# Mutating a minibinder against the bacterial UPF0102 protein IMX26_04415

A tyrosine on a helix marks this site on the bacterial UPF0102 protein IMX26_04415. It lies near a leucine, a proline and a strand phenylalanine, with several lysines and arginines around them.

Target sequence: MSYNIVLGARGEKLACKYLKHKGYKIIETNFRCKLGEIDIIAEHRDTLVFVEVKTRTGDKYGLPQEAITNHKKLKIKRTAQFYMASKHIDMQLFLFRFDCIALVLKKGSNRPEYFRHIKNIYL

Starting 66-residue minibinder: MTIELTPLDDDIVIATIRIGDRVIQLMAWVSEESDPDSDVRILDAIPIRDEDNDAPKVPYTLIVRR

The two are predicted to dock like this:
Amino acid sequence: MSYNIVLGARGEKLACKYLKHKGYKIIETNFRCKLGEIDIIAEHRDTLVFVEVKTRTGDKYGLPQEAITNHKKLKIKRTAQFYMASKHIDMQLFLFRFDCIALVLKKGSNRPEYFRHIKNIYL
Amino acid sequence: MTIELTPLDDDIVIATIRIGDRVIQLMAWVSEESDPDSDVRILDAIPIRDEDNDAPKVPYTLIVRR
Repeated sequence: MSYNIVLGARGEKLACKYLKHKGYKIIETNFRCKLGEIDIIAEHRDTLVFVEVKTRTGDKYGLPQEAITNHKKLKIKRTAQFYMASKHIDMQLFLFRFDCIALVLKKGSNRPEYFRHIKNIYL
Repeated sequence: MTIELTPLDDDIVIATIRIGDRVIQLMAWVSEESDPDSDVRILDAIPIRDEDNDAPKVPYTLIVRR
């Protein structure tokens, strides 16, 4: 249990640093509500970007690109809508999108073996 | 050809390599084979896979002057 939490936190830290390098402003991490969770909420070029971070350790496994069911897509969208409402953000006046950052860390190390940023994963 | 190194996290850097119109971005770190007393560093690297990166999807080794 603690190992998986440490792994996820390492992946999210690297993802945040990468996004900052690319000119994103990190607004919030690990947003949770009754409807679900969002790993990273950022802003880039007047667009709210909701980011899911998938982290694995490497020595085999396929790439961390798994299909998202229609039910999960709806759940993530409703969670983002709840977030925007709670911050008084009008969805008709603001652009938003959903991204995924998939990464694999070398076992026993902070070194990445794979790093991918996929934009607009739910449209 | 230009090569720029930007700190990212801990000992990981972003290496940005510009060759003509192509931009290659890598996540890089000092290789265990690098001699700390040398005028050059050896970096291991992987490509950053995003839509703005022209990097071949293979591992890299970079040799850069300190």

All structures and binding effects described here came from predictions, and none was measured. Each variant was made from the best design so far, called the parent, and every mutation was in the binder.

At the start, binder Met27 and Ile48 lay against that tyrosine, target Tyr18, and against target Phe115. The backbone of binder Arg49 hydrogen-bonded to the target strand at Phe115 and His117.

## Variant 1: Asp9Phe, Asp11Asn, Gln25Ala, Asp52Asn

The variant with phenylalanine in place of Asp9, asparagine in place of Asp11 and Asp52, and alanine in place of Gln25 was predicted to bind far less tightly than the parent. The aspartates at 9, 11 and 52 had formed salt bridges with target Lys13, Arg111 and Lys119, respectively, and Gln25 had hydrogen-bonded to target Lys22. The variant could not be placed reliably on the target, plausibly because so much charge pairing disappeared at once.

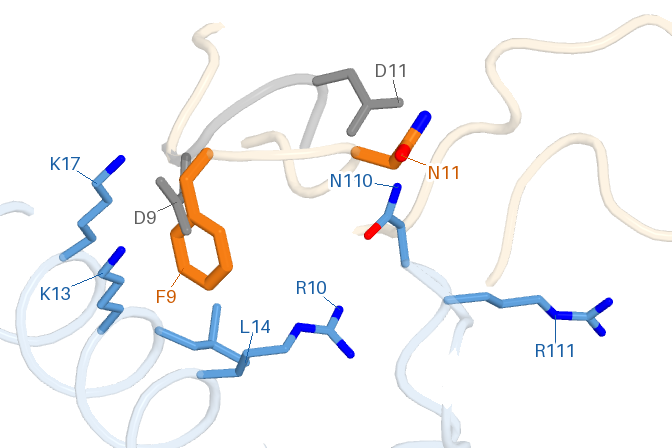
Asp9Phe and Asp11Asn (old side chains gray, new ones orange) with target Arg10, Lys13, Leu14, Lys17, Asn110 and Arg111 (blue). The close-ups each come from a single predicted structure, whose polar contacts are dashed; the description keeps to bonds found in a majority of the models.

## Variant 2: Gln25Glu, Glu33Asp, Arg49Leu, Lys57Asn

With glutamate in place of Gln25, aspartate in place of Glu33, leucine in place of Arg49 and asparagine in place of Lys57, the design was predicted to bind better. Glu25, on the third strand, turned the hydrogen bond to target Lys22 into a salt bridge and hydrogen-bonded to target His21. Leu49 kept the backbone pairing and the packing against target Tyr114 and Arg116, while removing a positive charge beside that arginine.

In the loops, Asp33 made no steady contact and Asn57 only grazed target Tyr114. Better charge matching was a likely explanation, though no mutation was tested alone. This variant became the parent.

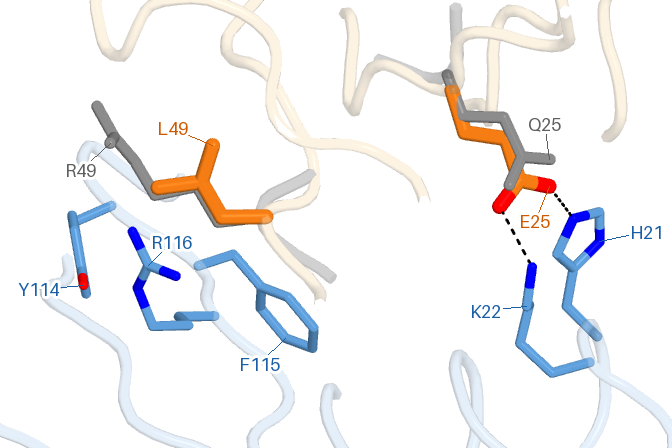
Arg49Leu and Gln25Glu with target His21, Lys22, Tyr114, Phe115 and Arg116.

## Variant 3: Thr6Val, Glu25Arg, Leu49Tyr

Valine in place of Thr6, arginine in place of Glu25 and tyrosine in place of Leu49 sharply lowered the predicted affinity. Val6 and Tyr49 kept their predecessors' contacts, but Arg25 put a positive charge beside target Lys22, suggesting repulsion where there had been a salt bridge. Binder Leu8 and Met27 also came away from target Leu14, and new salt bridges elsewhere did not make up the difference.

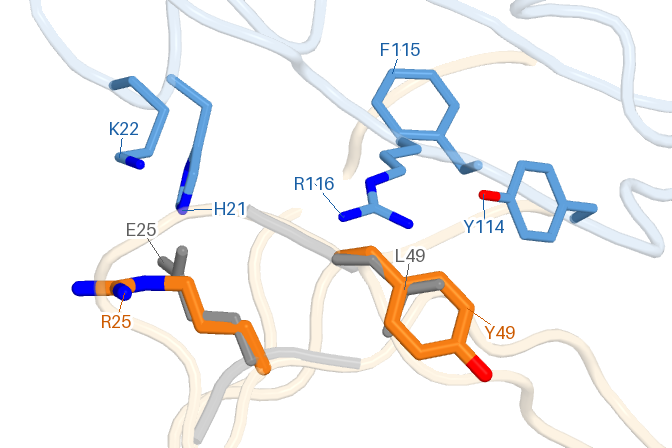
Leu49Tyr and Glu25Arg with target His21, Lys22, Tyr114, Phe115 and Arg116.

## Variant 4: Asp11Asn, Ile48Glu

Asparagine in place of Asp11, with glutamate in place of Ile48, was a large loss for predicted binding. Asn11 gave up the loop's salt bridge to target Arg111. Glu48 still touched target Tyr18 and paired with Lys22, but no longer covered Phe115. An acid was probably a poor exchange for a hydrophobic side chain over these rings, although the lost bridge may have mattered too.

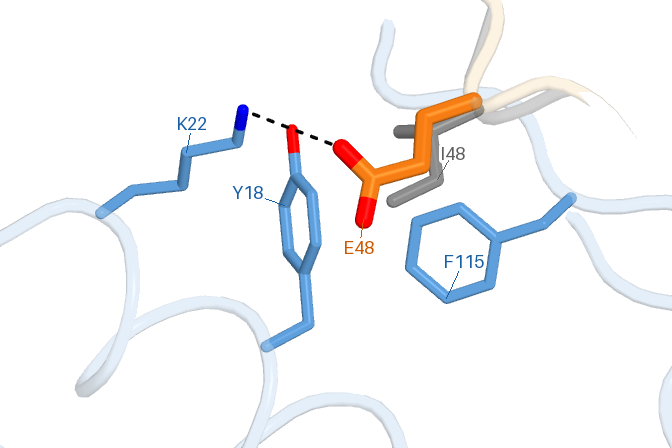
Ile48Glu with target Tyr18, Lys22 and Phe115.

## Variant 5: Met27Ala, Ile46Phe, Asp50Leu

Once the binder had alanine in place of Met27, phenylalanine in place of Ile46 and leucine in place of Asp50, the modelled complex was less stable. From the third strand, methionine had spanned target Leu14, Tyr18, Pro112 and Phe115, whereas alanine reached only Pro112. Phe46, on the fourth strand, kept target Glu113 but lost Pro112 and Tyr114. Leu50 added contact with target Lys119, yet the thinner central packing apparently counted for more.

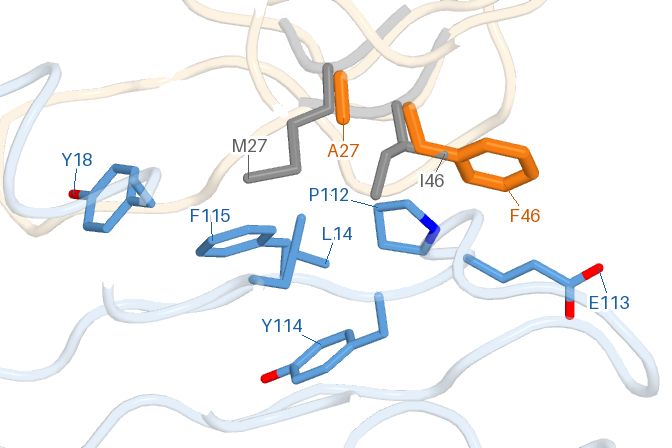
Met27Ala and Ile46Phe with target Leu14, Tyr18 and Pro112 through Phe115.

## Variant 6: Leu8Trp, Trp29Gln

The variant carrying tryptophan in place of Leu8 and glutamine in place of Trp29 was computed to bind much less tightly. On the first strand, Trp8 lay along target Lys17, Tyr18 and His21 but left Leu14. Gln29 stayed against target Arg111 and lost Pro112. Binder Met27 also lost target Leu14, and the Asp11 salt bridge broke, so the redistributed bulk may have disturbed the surrounding fit.

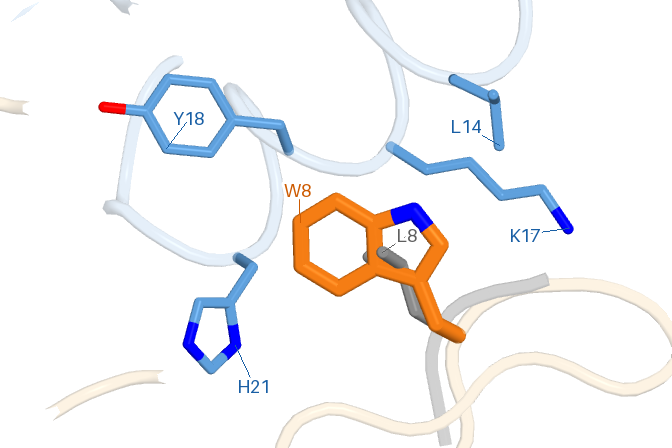
Leu8Trp with target Leu14, Lys17, Tyr18 and His21.

## Variant 7: Asp10Gln, Ile14Asp, Val30Ile, Asn57Thr

With glutamine in place of Asp10, aspartate in place of Ile14, isoleucine in place of Val30 and threonine in place of Asn57, the design was predicted to bind worse. Gln10 hydrogen-bonded to target Asn110, Asp14 did so to target His21, and Thr57 settled against target Tyr114; Ile30 had no lasting contact. However, binder Leu8 lost target Leu14, and Glu25 lost its bond to target His21. The new polar contacts may not have repaid those losses.

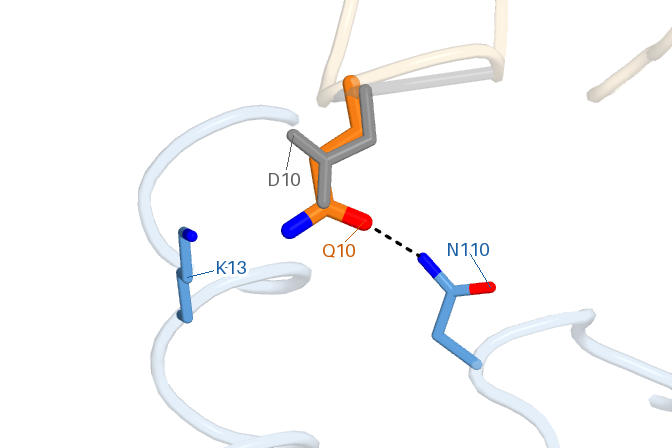
Asp10Gln with target Lys13 and Asn110.

## Variant 8: Leu8Val, Ile46Gln, Leu49His

Valine in place of Leu8, glutamine in place of Ile46 and histidine in place of Leu49 greatly lowered the computed affinity. The shorter Val8 missed target Leu14 and only brushed Lys17, while Gln46 lost target Pro112 and Tyr114. His49 preserved the leucine's contacts, which pointed toward lost hydrophobic packing at 8 and 46 as the likelier cause.

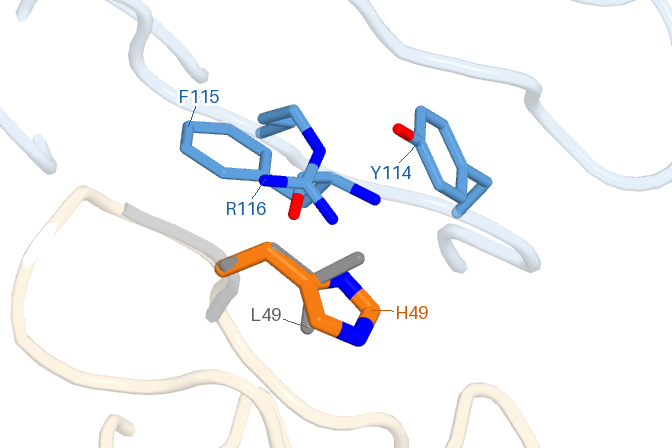
Leu49His with target Tyr114, Phe115 and Arg116.

## Variant 9: Asp10Leu, Asp11Gln, Met27Val, Asn57Leu

Leucine in place of Asp10 and Asn57, glutamine in place of Asp11 and valine in place of Met27 amounted to a heavy loss for predicted binding. Neither Leu10 nor Gln11 held the target, so the bridge to its Arg111 was gone. Val27 fell short of target Tyr18, although Leu57 met target Tyr114. The whole binder shifted, losing Leu8's helix packing and Asp9's salt bridge, which made the cause hard to assign.

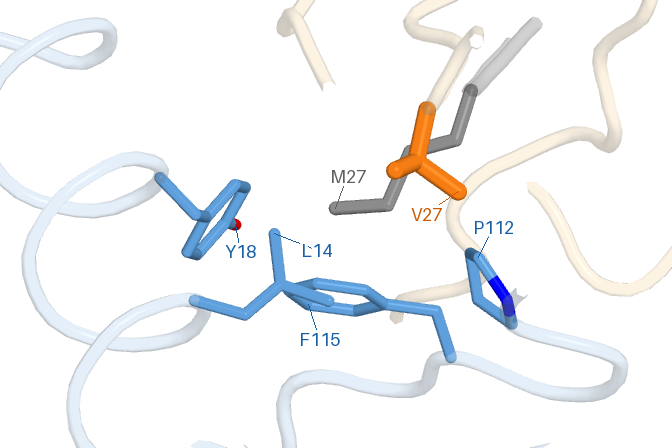
Met27Val with target Leu14, Tyr18, Pro112 and Phe115.

## Variant 10: Asp10Leu, Trp29Tyr

With leucine in place of Asp10 and tyrosine in place of Trp29, the modelled complex was about as stable as before. Tyr29 covered target Arg111 and Pro112 as tryptophan had, suggesting that either aromatic ring could serve. Leu10 rested on target Asn110, replacing an aspartate that made only glancing contact in this parent. The parent was retained.

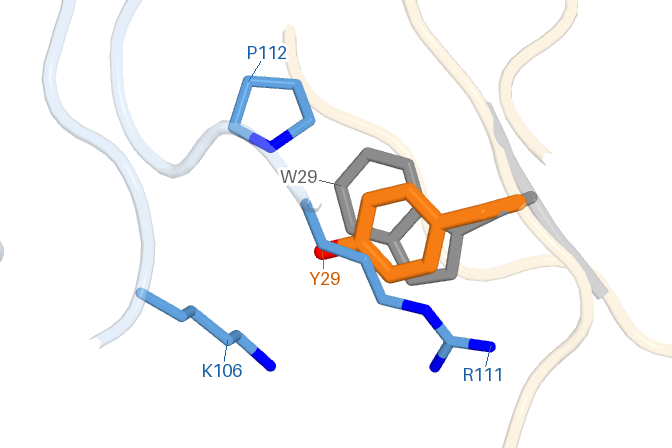
Trp29Tyr with target Lys106, Arg111 and Pro112.

## Variant 11: Glu32Asp, Asp54Pro, Val58Arg

The variant with aspartate in place of Glu32, proline in place of Asp54 and arginine in place of Val58 was predicted to bind more tightly. None of these loop positions had held a steady contact, but the shorter acid at 32 now formed a salt bridge with target Arg111. That offered a plausible reason, though indirect effects of Pro54 and Arg58 could not be excluded. All three were carried into the new parent.

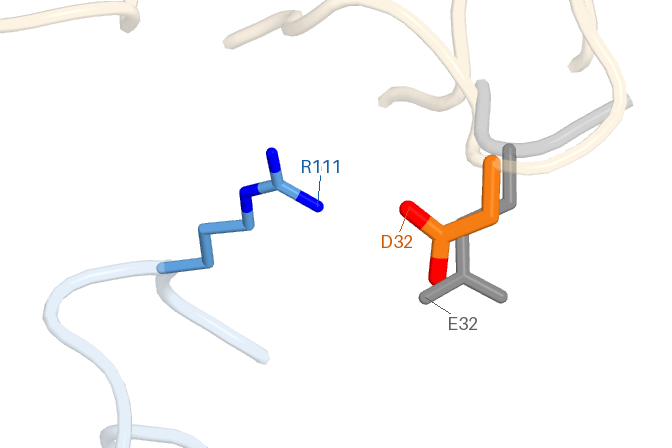
Glu32Asp with target Arg111.

## Variant 12: Ile19Glu, Val40Glu

The design with glutamate in place of both Ile19 and Val40 was predicted to bind better. These positions, on the second and fourth strands, had no steady target contact before or after, so contacts did not explain the gain. A more negative binder may have suited the basic site at longer range. This variant became the parent.

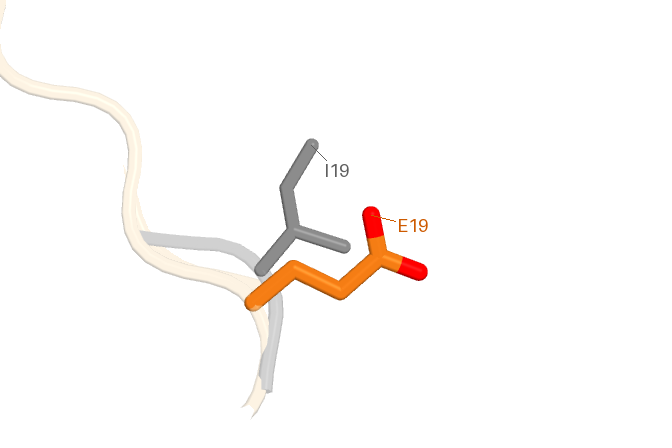
Ile19Glu, with no target residue close enough to be drawn.

## Variant 13: Asp9Glu, Val30Phe, Leu49Glu

Glutamate in place of Asp9 and Leu49, with phenylalanine in place of Val30, lowered the expected affinity. Glu9 bridged to target Lys17 as well as Lys13, but binder Asp10 lost its own bridge to Lys13. Phe30, like valine, only skimmed target Arg111. Glu49 kept the backbone pairing yet left target Tyr114, so added negative charge apparently did not offset the lost contacts.

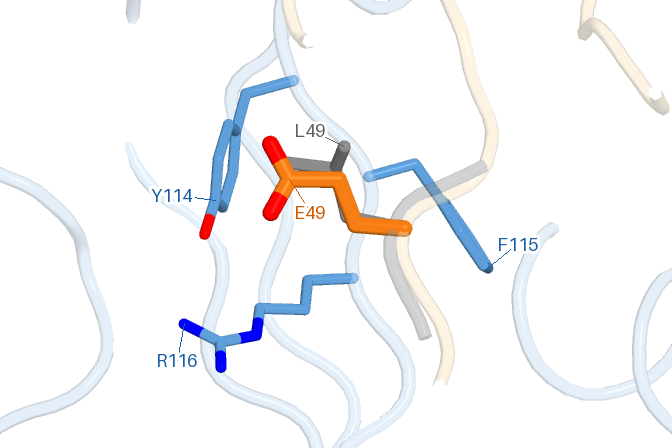
Leu49Glu with target Tyr114, Phe115 and Arg116.

## Variant 14: Asp9Glu, Ile14Glu, Ile46Phe, Leu49Ser

Glutamate in place of Asp9 and Ile14, phenylalanine in place of Ile46 and serine in place of Leu49 were together a large loss for computed binding. In the parent, Asp9 and Ile14 had met the target helix, while Ile46 and Leu49 lay along the target strand. No trustworthy arrangement of the complex emerged, perhaps because both sides of the interface were altered together.

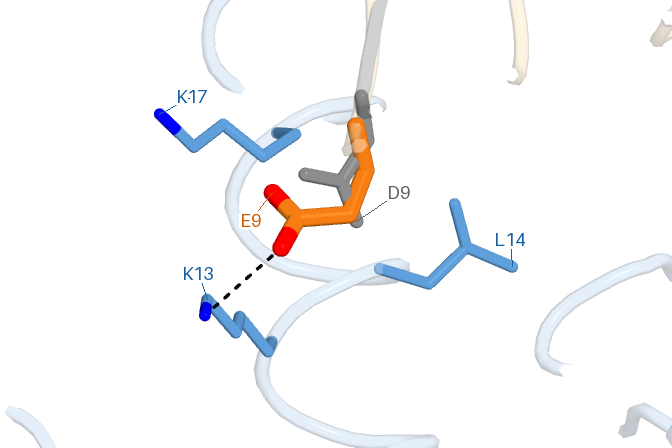
Asp9Glu with target Lys13, Leu14 and Lys17.

## Variant 15: Glu25Asn, Met27Leu, Ile46Val

Given asparagine in place of Glu25, leucine in place of Met27 and valine in place of Ile46, the complex was predicted to be far less stable. Asn25 lost the bridge to target Lys22, Leu27 missed target Leu14 and Tyr18, and Val46 no longer reached target Tyr114. Even the conservative hydrophobic swaps shed contacts, suggesting that reach and shape mattered as well as greasiness.

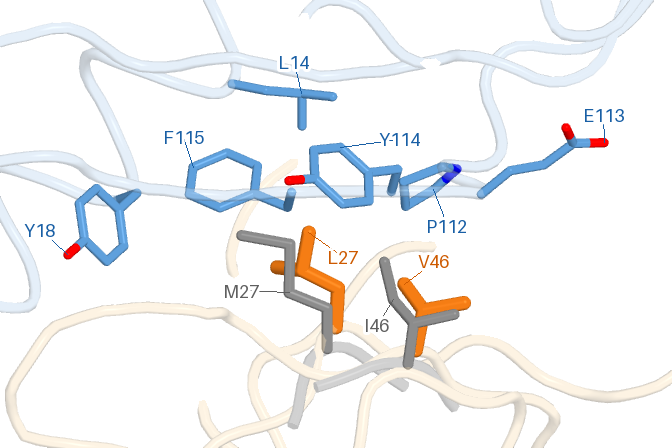
Met27Leu and Ile46Val with target Leu14, Tyr18 and Pro112 through Phe115.

## Variant 16: Ile14Gln, Ile46Asn, Ile48Asn

The variant with glutamine in place of Ile14 and asparagine in place of Ile46 and Ile48 was predicted to bind far less tightly. Gln14 still met target His21, and Asn48 still met target Tyr18 and Phe115. Asn46 traded packing on target Pro112 and Tyr114 for a hydrogen bond to the proline's backbone. Much of the contact survived, but amides are costly to remove from water and probably made poor substitutes for isoleucine.

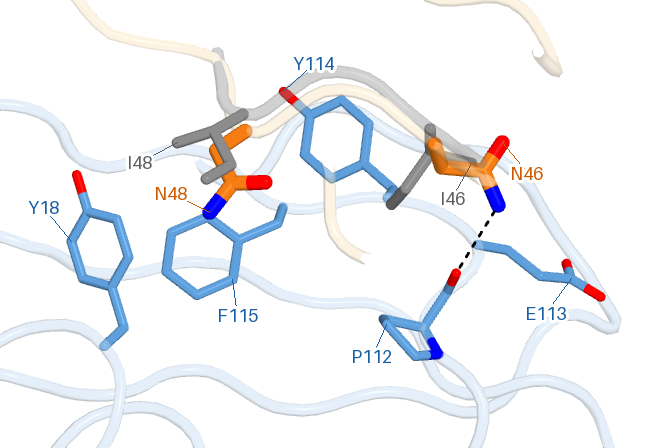
Ile46Asn and Ile48Asn with target Tyr18 and Pro112 through Phe115.

## Variant 17: Thr6Ser, Val30Lys, Leu49Asn, Asp50Glu

With serine in place of Thr6, lysine in place of Val30, asparagine in place of Leu49 and glutamate in place of Asp50, the design was predicted to bind much worse. Ser6 scarcely reached target His21, and Lys30 made no lasting contact. Asn49 lost both target Tyr114 and the backbone bond to His117. Glu50 gained a hydrogen bond to target Tyr18 and a bridge to Lys22, apparently too little to compensate.

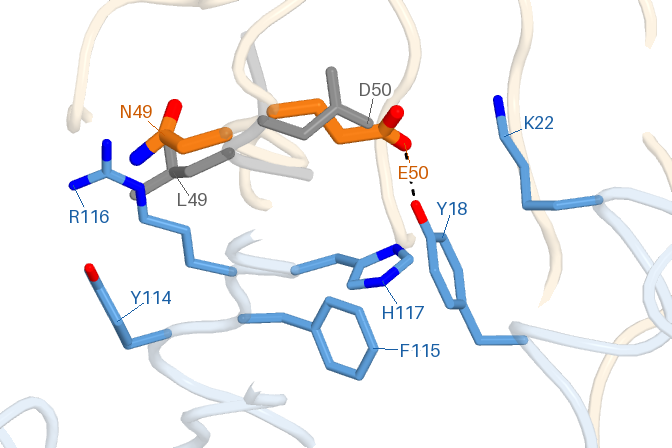
Leu49Asn and Asp50Glu with target Tyr18, Lys22 and Tyr114 through His117.

## The final design and what the target wants

Variant 12 was the best overall, with a confidently modelled interface and far better predicted binding than the start. It combined Glu19, Glu25, Asp32, Asp33, Glu40, Leu49, Pro54, Asn57 and Arg58.

Final sequence: MTIELTPLDDDIVIATIREGDRVIELMAWVSDDSDPDSDERILDAIPILDEDNPAPNRPYTLIVRR

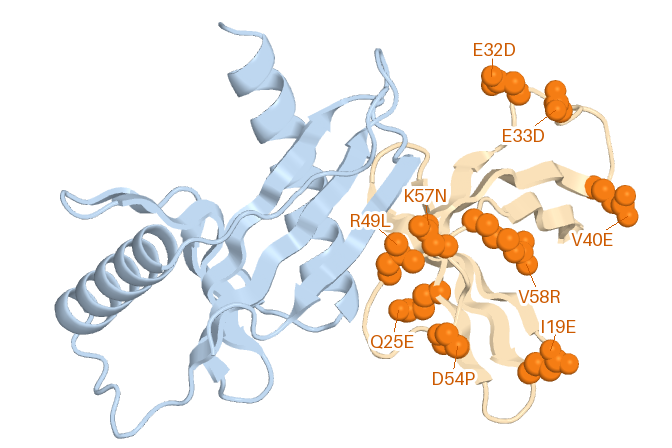
The final complex, with the target pale blue, the binder pale orange and side chains that differ from the start as orange spheres.

The predictions favored a closely fitted hydrophobic center: binder Met27 spanning target Leu14, Tyr18, Pro112 and Phe115, supported by Leu8, Ile14, Ile46 and Ile48. Tryptophan or tyrosine served at binder position 29, over target Arg111 and Pro112. Leucine suited position 49, covering target Tyr114 while its backbone paired with the target strand.

Around that center, they favored acids at binder positions 9, 11, 25, 32 and 52, facing target Lys13, Arg111, Lys22, Arg111 and Lys119, respectively. Position 10 was more forgiving. Because mutations came in groups, these preferences remained inferences. On that footing, the predictions argued against neutralizing the other acids, setting a positive charge beside target Lys22, or making the central side chains shorter, bulkier or polar, even in exchange for a new hydrogen bond or salt bridge.